Substitutions at the contact surface of a minibinder for a DUF1492 domain-containing protein

The target was a DUF1492 domain-containing protein from Lentilactobacillus hilgardii; the sequence used may be one domain of it. The binder was a 91-residue helical minibinder. Structures and binding outcomes alike were computed, the outcomes being scored from the predicted interfaces, and nothing was measured.

Target sequence: MMKKISAKQQRAIDALKHDSDNQLLIQKLQWESTNTDHGDQIENNPQLRDLIYTHEVIKHCLANTSAPTRAIITDMYLHQSDLNTEGIAQKLHMTRRTLYNRRKKFLDELIRLLG

Starting binder sequence: NSIDEDKYEFEVLEYLKDKLDKKKLKKLIKELGLDTKDQEIANETGYYILKKIRKGKKASDALDEAYQEYDPSYVNLAVDSLSKIYKKIVQ

A model of the two together, with the target as the first chain:
Amino acid sequence: MMKKISAKQQRAIDALKHDSDNQLLIQKLQWESTNTDHGDQIENNPQLRDLIYTHEVIKHCLANTSAPTRAIITDMYLHQSDLNTEGIAQKLHMTRRTLYNRRKKFLDELIRLLG
Amino acid sequence: NSIDEDKYEFEVLEYLKDKLDKKKLKKLIKELGLDTKDQEIANETGYYILKKIRKGKKASDALDEAYQEYDPSYVNLAVDSLSKIYKKIVQ
């Protein structure tokens, strides 16, 4: 019996992977809210509200973590590198164990804030 | 340094891939006095990693996939346990 990563961890990873696309979607929905009659306001558009909240939490976590951890999250999820994790760890001058421990700490905080 | 530690762990996994079946792994873990539920999960994870390497996957890729699929604390414990077994075999 092996222990998979949690559903919450997977959702946090997915949010990171989609953050760039979600920023574009936020811009699109904000434009529609501003430029249509009776369009959904931010307060009345749960999709837009959730996207903005998720993006703002990601932004907060990135701003309040260390530069090595930001580099890990960037290379793994935000601007995904062609390197495998061994390559990323070598590039960042850390062991894979250190890389994954830093990732876990970041994901745990992101999960906590996303609720 | 960090590169040497990763390379050591890869060497451990590459060496052990063909030397441990499930029965032998259980025996060696029992001889090490490891009998917690956490260790049992780690042992299955470790054997899973070795099996992928035996089937042709690089140790680095197999370990990376394990970290992405499974709880890192159990992957770490698996590698630590296999490293102990490796030292016992080759000392």
């Amino acid at each position: 019996m092996m222990k998979k990563i949690s559903a919450k961890q997977q959702r946090a990873i997915d949010a990171l992977k989609h953050d760039s696309d979600n920023q574009l979607l936020i811009q699109k929905l904000q434009w529609e809210s501003t430029n249509t009659d009776h369009g959904d306001q931010i307060e009345n558009n749960p999709q837009l509200r959730d996207l903005i909240y998720t993006h703002e939490v990601i932004k907060h976590c990135l701003a309040n973590t260390s530069a090595p951890t930001r580099a890990i999250i960037t290379d793994m999820y935000l601007h995904q590198s062609d390197l495998n994790t061994e390559g990323i760890a070598q590039k960042l001058h850390m062991t894979r164990r250190t890389l994954y421990n830093r990732r876990k700490k970041f994901l745990d905080e992101l999960i906590r804030l996303l609720g | 340094n960090s590169i040497d530690e990763d390379k050591y762990e890869f060497e451990v996994l590459e060496y052990l891939k063909d030397k441990l079946d499930k029965k032998k792994l259980k025996k060696l873990i029992k001889e090490l006095g490891l009998d917690t539920k956490d260790q049992e999960i780690a042992n299955e994870t470790g054997y899973y990693i070795l099996k992928k390497i035996r089937k042709g996957k690089k140790a680095s890729d197999a370990l990376d996939e394990a970290y992405q699929e499974y709880d890192p604390s159990y992957v770490n414990l698996a590698v630590d346990s296999l490293s102990k077994i490796y030292k016992k075999i080759v000392q």

The site posed a mixed chemical problem. One part was a helical surface crowded with positive charge (target R96, R97, R103 and K104) around an aromatic residue, Y100. Beside it lay a loop, H93 to T95, and the target's N-terminal strand, M1 to I5, which offered two methionines, two lysines and exposed backbone. A binder therefore had to satisfy charge, cover greasy side chains and pair with backbone at once. The starting design placed acidic residues near the arginines and tyrosines near the strand. Each mutant below was compared with the reference, meaning the best design so far.

1. The first mutant carried Q68A+D80N. The model said that this pair weakened the interface with the target. In the reference, Q68 on binder helix 4 lay at the edge of target I5, T85, Y100 and R103, while D80 on helix 5 formed a salt bridge with target R97. The mutant's pose was too uncertain to read new contacts. Asparagine is neutral, so loss of the salt bridge probably contributed, but the two substitutions were not separated. The reference stayed as it was.

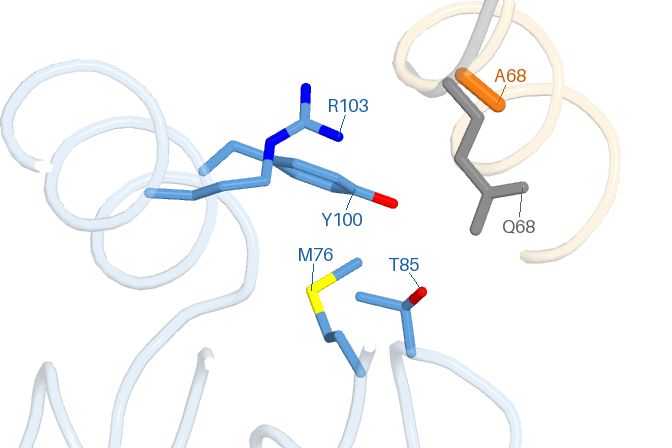
Close-up of Q68A, with the old side chain in gray, the new one in orange and target residues M76, T85, Y100 and R103 in blue. Only one of the repeated predictions is pictured each time, with dashes for its possible hydrogen bonds; the discussion ignores those that don't recur across predictions.

2. The next mutant combined S2I+N76Y. Predicted binding affinity turned out much lower. S2, near the start of binder helix 1, had rested against target M94 and T95; N76 on helix 5 had lain against target R97. No reliable placement was obtained for either new side chain. Both replacements were much larger than the originals, and crowding was a possible cause, though the model could not show it. Neither substitution was kept.

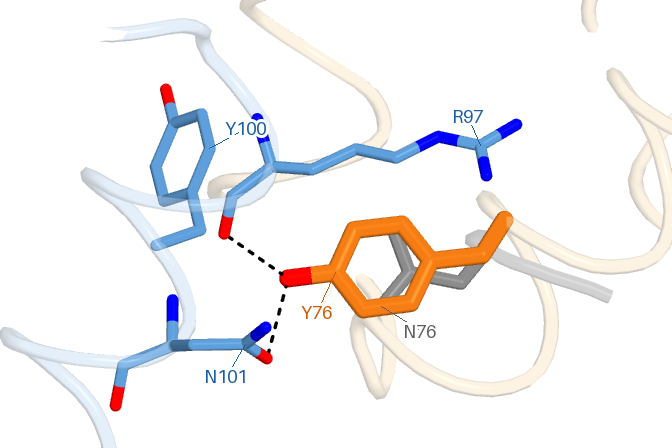
Close-up of N76Y, with target residues R97, Y100 and N101.

3. This mutant carried K55N+P72T. With both changes, the binder was predicted to rank far above the reference. N55 on binder helix 3, like K55 before it, had no lasting contact with the target. P72, at the start of helix 5, had only grazed target R103, whereas T72 settled against target Y100 and K104. That new contact was the likelier source of the gain, although K55N was never tested alone. Both substitutions entered the reference.

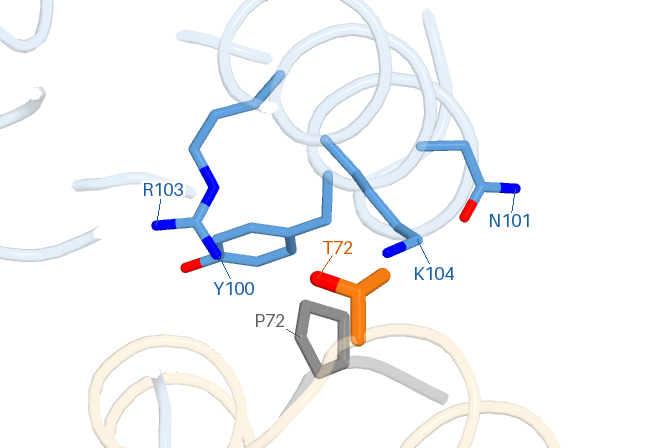
Close-up of P72T, with target residues Y100, N101, R103 and K104.

4. Two neighbours on binder helix 4 were changed together in Q68E+E69T. Against the reference, the mutant was predicted to be an essentially unchanged binder. Q68 had merely brushed target I5; E68 gained a salt bridge with target R103. Residue 69 paired with I5 backbone to backbone both before and after, which suggests that this contact did not depend on its side chain. Why the new salt bridge brought no overall gain was not evident from the contacts. The reference was retained.

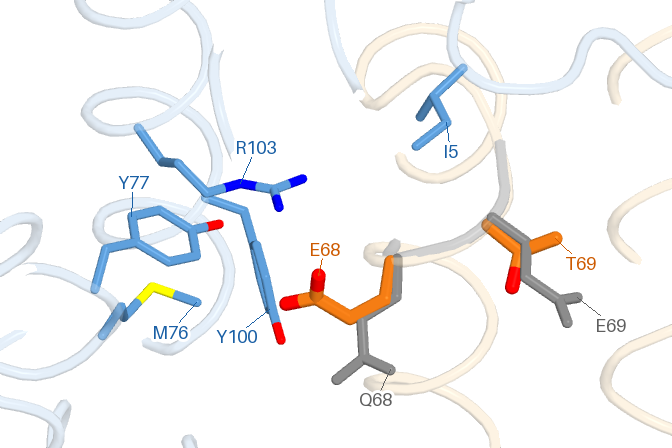
Close-up of Q68E+E69T, with target residues I5, M76, Y77, Y100 and R103.

5. E5H+Q68R altered binder helices 1 and 4. The model said that the interface with the target was left about as strong as before. H5 kept the contact that E5 had made with target T95, and R68 stayed at the fringe of target I5, as Q68 had. The preserved contacts were consistent with the flat result, and suggested that neither position relied on its original side chain in this setting. The mutant was not carried forward.

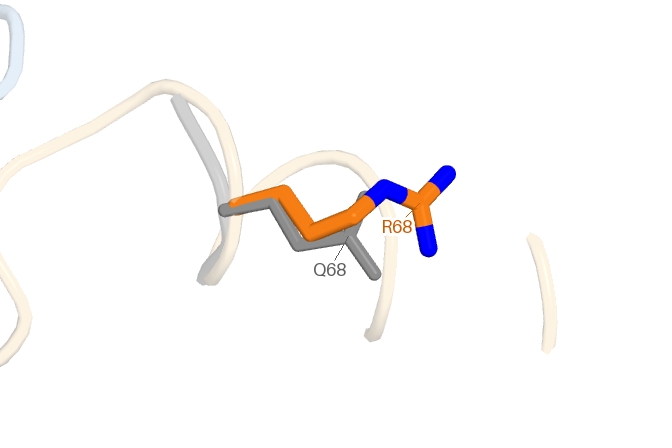
Close-up of Q68R, where no target residue is close enough to be drawn.

6. A single substitution, D6W, was made on binder helix 1. Its predicted binding affinity turned out lower. D6 had touched target T95 and R96, and its side chain had hydrogen-bonded to the backbone of R96. W6 turned to target E86 and Q90 instead, while binder T72 gained a hydrogen bond to target R103. Tryptophan has no negative charge to set against R96, and its new contacts probably did not repay what was lost. D6 remained in the reference.

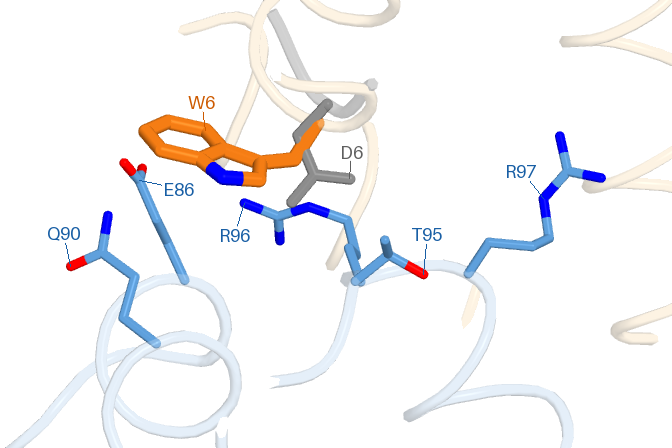
Close-up of D6W, with target residues E86, Q90, T95, R96 and R97.

7. S2P+E44D changed binder helices 1 and 3. The mutant was predicted to rank alongside the reference. P2 covered target M94 and T95 just as S2 had. E44 had sat loosely by target M1 and M2, and the shorter D44 hydrogen-bonded to the backbone of M2. Both residues at position 44 are acidic, so a similar result was chemically reasonable. Neither change was adopted at this point.

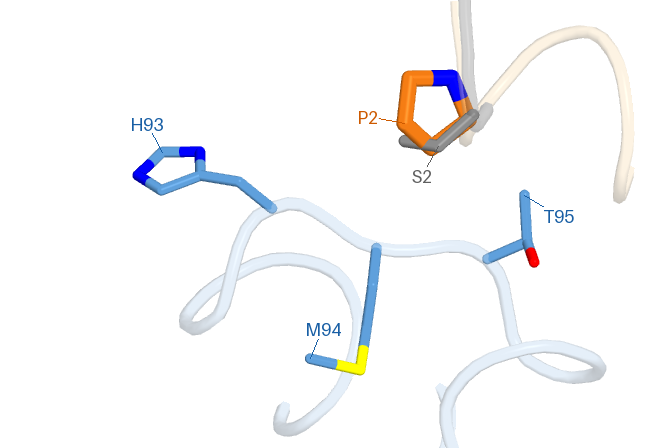
Close-up of S2P, with target residues H93, M94 and T95.

8. T72D+Y74F placed two changes on binder helix 5. Against the reference, the mutant was predicted to be a poorer binder. T72 had rested on target Y100 and K104; D72 formed a salt bridge with target R103 instead. F74 still covered target K3 and also reached M2. Elsewhere, the backbone hydrogen bond from binder Y67 to R103 disappeared, while binder F10 and S60 gained contact with target E86, and D64 a hydrogen bond to T85. The new charge pair apparently did not offset the losses, but the share of each substitution was unknown. T72 and Y74 stayed.

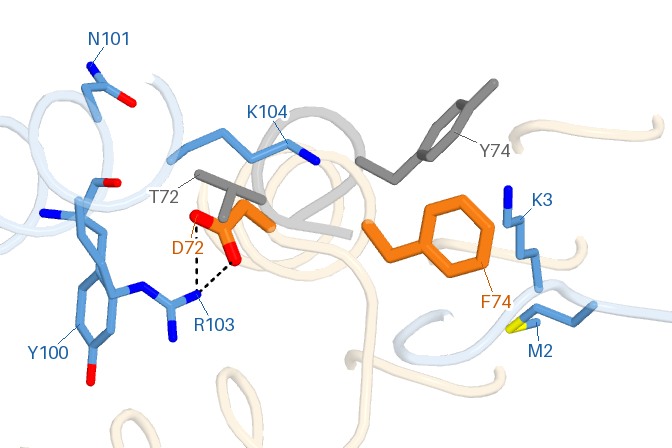
Close-up of T72D+Y74F, with target residues M2, K3, Y100, N101, R103 and K104.

9. Y67W+V79E altered binder helices 4 and 5. The model said that this pair weakened the interface with the target. W67 kept the contact of Y67 with target Y100 and its backbone hydrogen bond to R103, and spread onto R96 and R97. E79, like V79, remained marginal. Around them, binder E9 lost its salt bridge with R97 and D64 its own with R96, while D6 gained one with R96 and E44 a hydrogen bond to the backbone of M2. This reshuffling of charge contacts may have been costly, but the contacts did not settle the matter. The reference was unchanged.

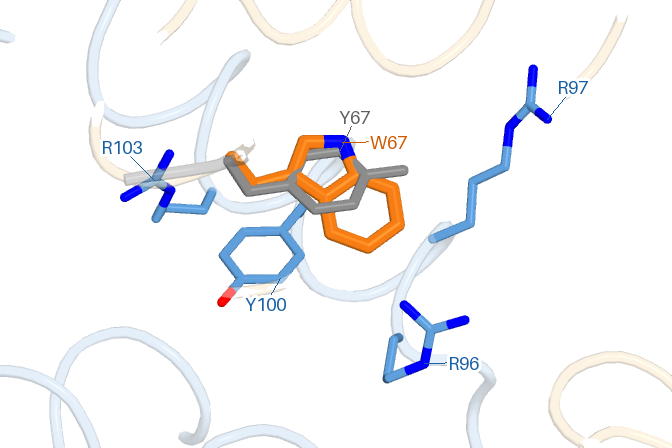
Close-up of Y67W, with target residues R96, R97, Y100 and R103.

10. S2P+E69T brought together two substitutions already seen in other pairs. Predicted binding affinity turned out higher. P2 still covered target M94 and T95, and T69 still paired with target I5 through backbone on both sides. Since the direct contacts of both residues were the same as before, they did not explain the gain, nor did they show which substitution was responsible. Both became part of the reference.

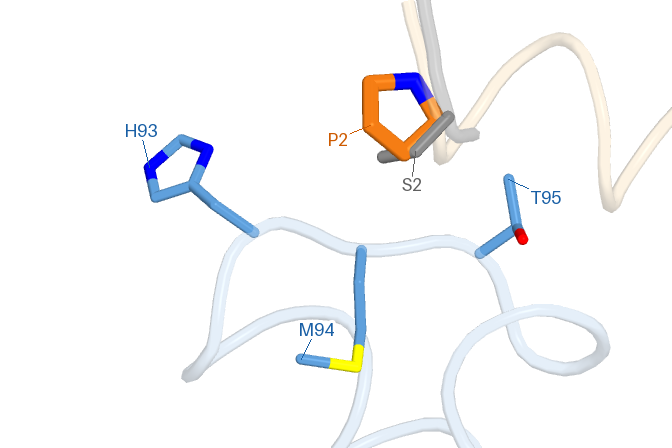
Close-up of S2P, with target residues H93, M94 and T95.

11. E9R reversed a charge on binder helix 1. With it, the binder was predicted to rank above the reference. E9 had formed a salt bridge with target R97; R9 gave that up and only skirted target T95. At the same time, binder Q68 gained a hydrogen bond to target T85 and contact with Y100. Charge alone would have argued against an arginine here, so the improvement was only partly accounted for, perhaps by the firmer placement of Q68. E9R was carried forward.

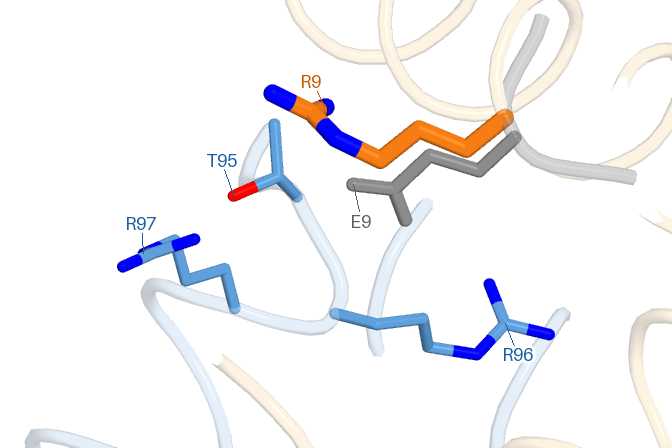
Close-up of E9R, with target residues T95, R96 and R97.

12. E44G removed a side chain from binder helix 3. Against the reference, the mutant was predicted to be a poorer binder. E44 had rested on target M1 and M2 and hydrogen-bonded to their backbone; G44 barely met M2. Binder E5 gained a salt bridge with target R97, but P2 lost contact with H93, and F10 and L63 lost theirs with R96. Glycine has no side chain with which to hold the strand, which probably explained much of the decline. E44 was kept.

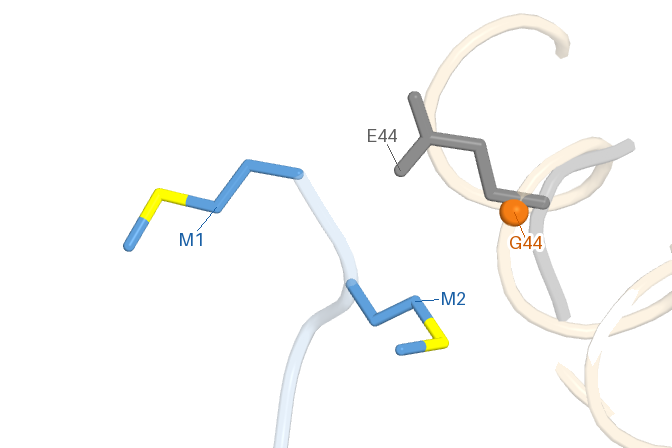
Close-up of E44G, with target residues M1 and M2.

13. D64F+Q68V replaced two polar residues on binder helix 4. The model said that the interface with the target was greatly weakened. D64 had formed a salt bridge with target R96 and a hydrogen bond to Y100, and had also touched T85. Q68 had hydrogen-bonded to T85 and Y100. The mutant's own contacts could not be placed reliably. Phenylalanine and valine can replace neither the charge nor the side-chain hydrogen bonds, a probable reason for the fall, though the two effects were not separated. The reference stood.

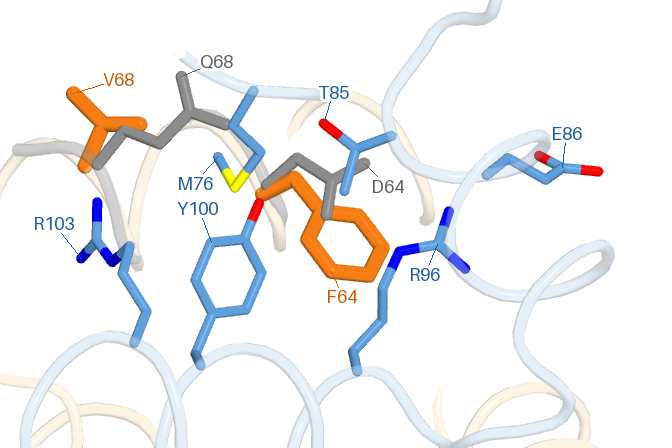
Close-up of D64F+Q68V laid onto the earlier design's pose, with target residues M76, T85, E86, R96, Y100 and R103.

14. E5Q was a single substitution on binder helix 1. Predicted binding affinity turned out essentially unchanged. Q5 rested against target T95 as E5 had. Glutamine is close to glutamate in size but carries no charge, so the contact with T95 did not appear to need the negative charge. The reference kept E5.

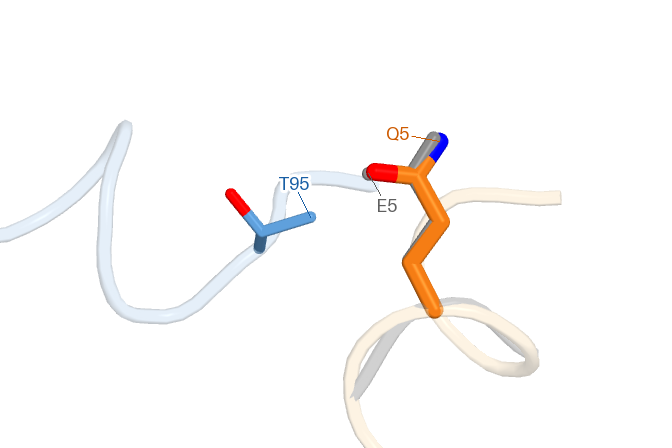
Close-up of E5Q, with target residue T95.

15. T72F+D80Q changed two positions on binder helix 5. The mutant was predicted to rank far below the reference. T72 had lain against target Y100 and K104, and D80 had held target R97 through a salt bridge. The new side chains had no dependable pose. Glutamine cannot supply the charge of D80, and phenylalanine is much bulkier than threonine; either could have contributed, and the pair did not distinguish them. Both original residues were retained.

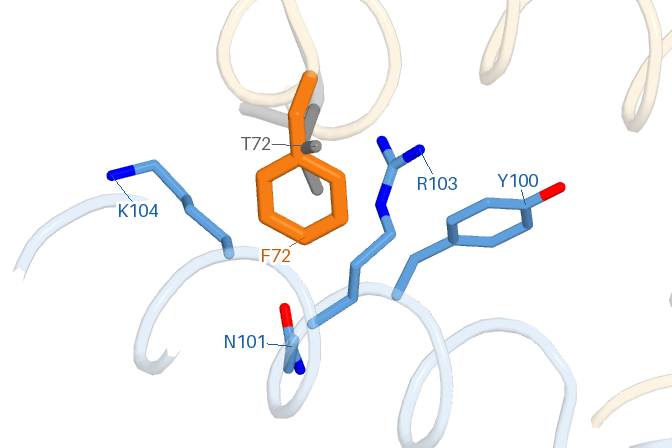
Close-up of T72F, with target residues Y100, N101, R103 and K104.

16. E5D+Y67F made two conservative changes, on binder helices 1 and 4. Against the reference, the mutant was predicted to be a much poorer binder. D5 only grazed target T95 and R97, whereas F67 kept both the contact with target Y100 and the backbone hydrogen bond to R103. Elsewhere, P2 lost H93, and K58 and S60 lost their polar contacts with target E86, while R9 moved against R97. The shorter side chain of D5 may explain its weaker contact, but not clearly the size of the drop. Neither substitution was adopted.

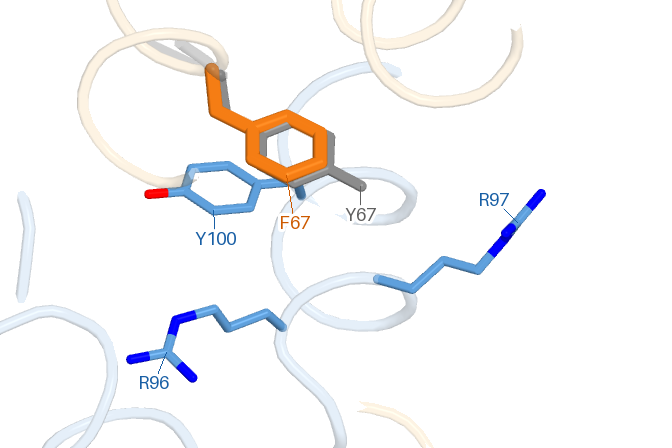
Close-up of Y67F, with target residues R96, R97 and Y100.

17. D6N+Y74F altered binder helices 1 and 5. The model said that the interface with the target was greatly weakened. D6 had touched target T95 and R96, with a salt bridge to R96 and a side-chain hydrogen bond to its backbone; N6 kept no lasting contact. F74 still covered target K3. P2 also lost H93 and M94, and K58 its salt bridge with E86. Removal of the negative charge at position 6 was a likely contributor, though Y74F could not be excluded. The reference remained in place.

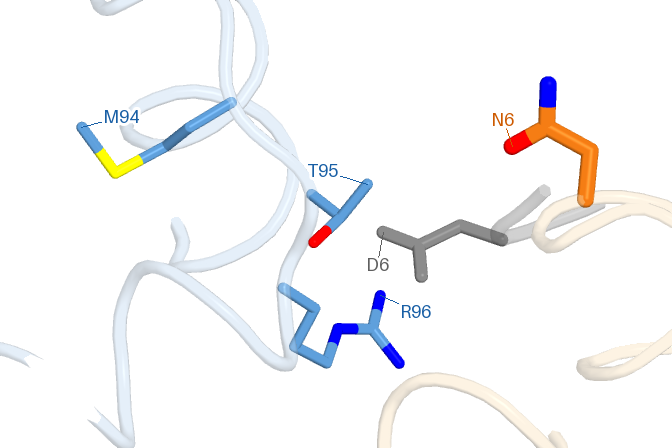
Close-up of D6N, with target residues M94, T95 and R96.

18. D6V+K58R changed binder helix 1 and a loop. Predicted binding affinity turned out much lower. D6 had made the same contacts with target T95 and R96 as described above, and K58 had formed a salt bridge with target E86. The mutant's contacts could not be read with confidence. Valine can neither pair with an arginine nor form a side-chain hydrogen bond, whereas K58R preserved the positive charge, so D6V was the likelier cause, though this was not isolated. The reference was not replaced.

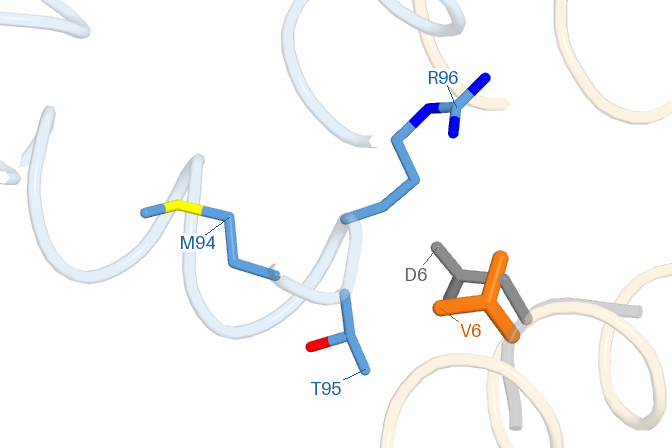
Close-up of D6V laid onto the earlier design's pose, with target residues M94, T95 and R96.

The best design overall was therefore the mutant from paragraph 11, which carried S2P+E9R+K55N+E69T+P72T relative to the start. It was predicted to bind far better than the starting design, with a confidently modelled interface.

Final binder sequence: NPIDEDKYRFEVLEYLKDKLDKKKLKKLIKELGLDTKDQEIANETGYYILKKIRNGKKASDALDEAYQTYDTSYVNLAVDSLSKIYKKIVQ

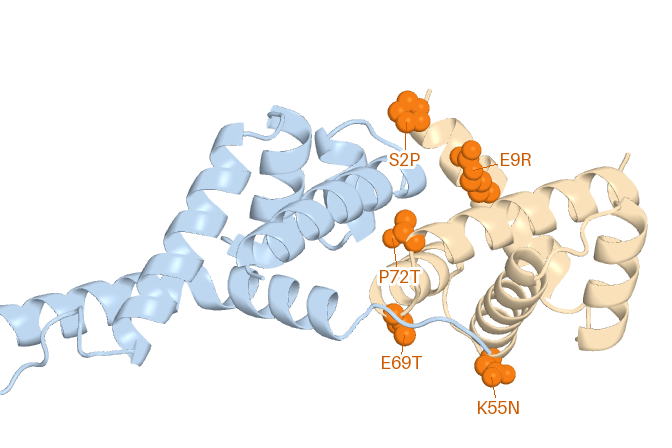
The whole final complex, with the target in pale blue, the binder in pale orange and the side chains that differ from the start as orange spheres.

What this target wants from a binder, as far as the predictions go, is acidic side chains at chosen points along its arginine-rich helix. Position 6 gave the clearest case: aspartate met target R96, and tryptophan alone was unfavorable, as were asparagine and valine in company. The predictions also favor aspartate at 64, facing R96 and Y100, and at 80, facing R97, although both were tested only within pairs. Negative charge was not useful everywhere, however. E9R was favored despite losing a salt bridge, and position 5 tolerated glutamine.

Around target Y100, the predictions favor a small, uncharged threonine at 72 and a tyrosine at 67; the alternatives tried did worse, but always with a second change. Position 68 accepted glutamate or arginine in paired mutants, while the pairs containing alanine or valine lost ground, so a polar side chain seems the safer choice.

At the target's N-terminal strand, an acidic side chain at 44 is favored to hold the backbone of M1 and M2, and glycine is best avoided. I41 and Y48 covered M2, and Y70 covered M2, K3 and K4, but none of them was varied. Y74 covered K3, and phenylalanine there appeared only in weaker pairs. Residue 69 met I5 through its backbone, which left room for threonine. Near M94 and T95, proline at position 2 was compatible with a good interface, while isoleucine appeared only in a poor pair with N76Y. In general, the predictions favor keeping well-placed charge and polar contacts over adding bulk or grease, and they caution against judging a substitution by a single gained or lost salt bridge.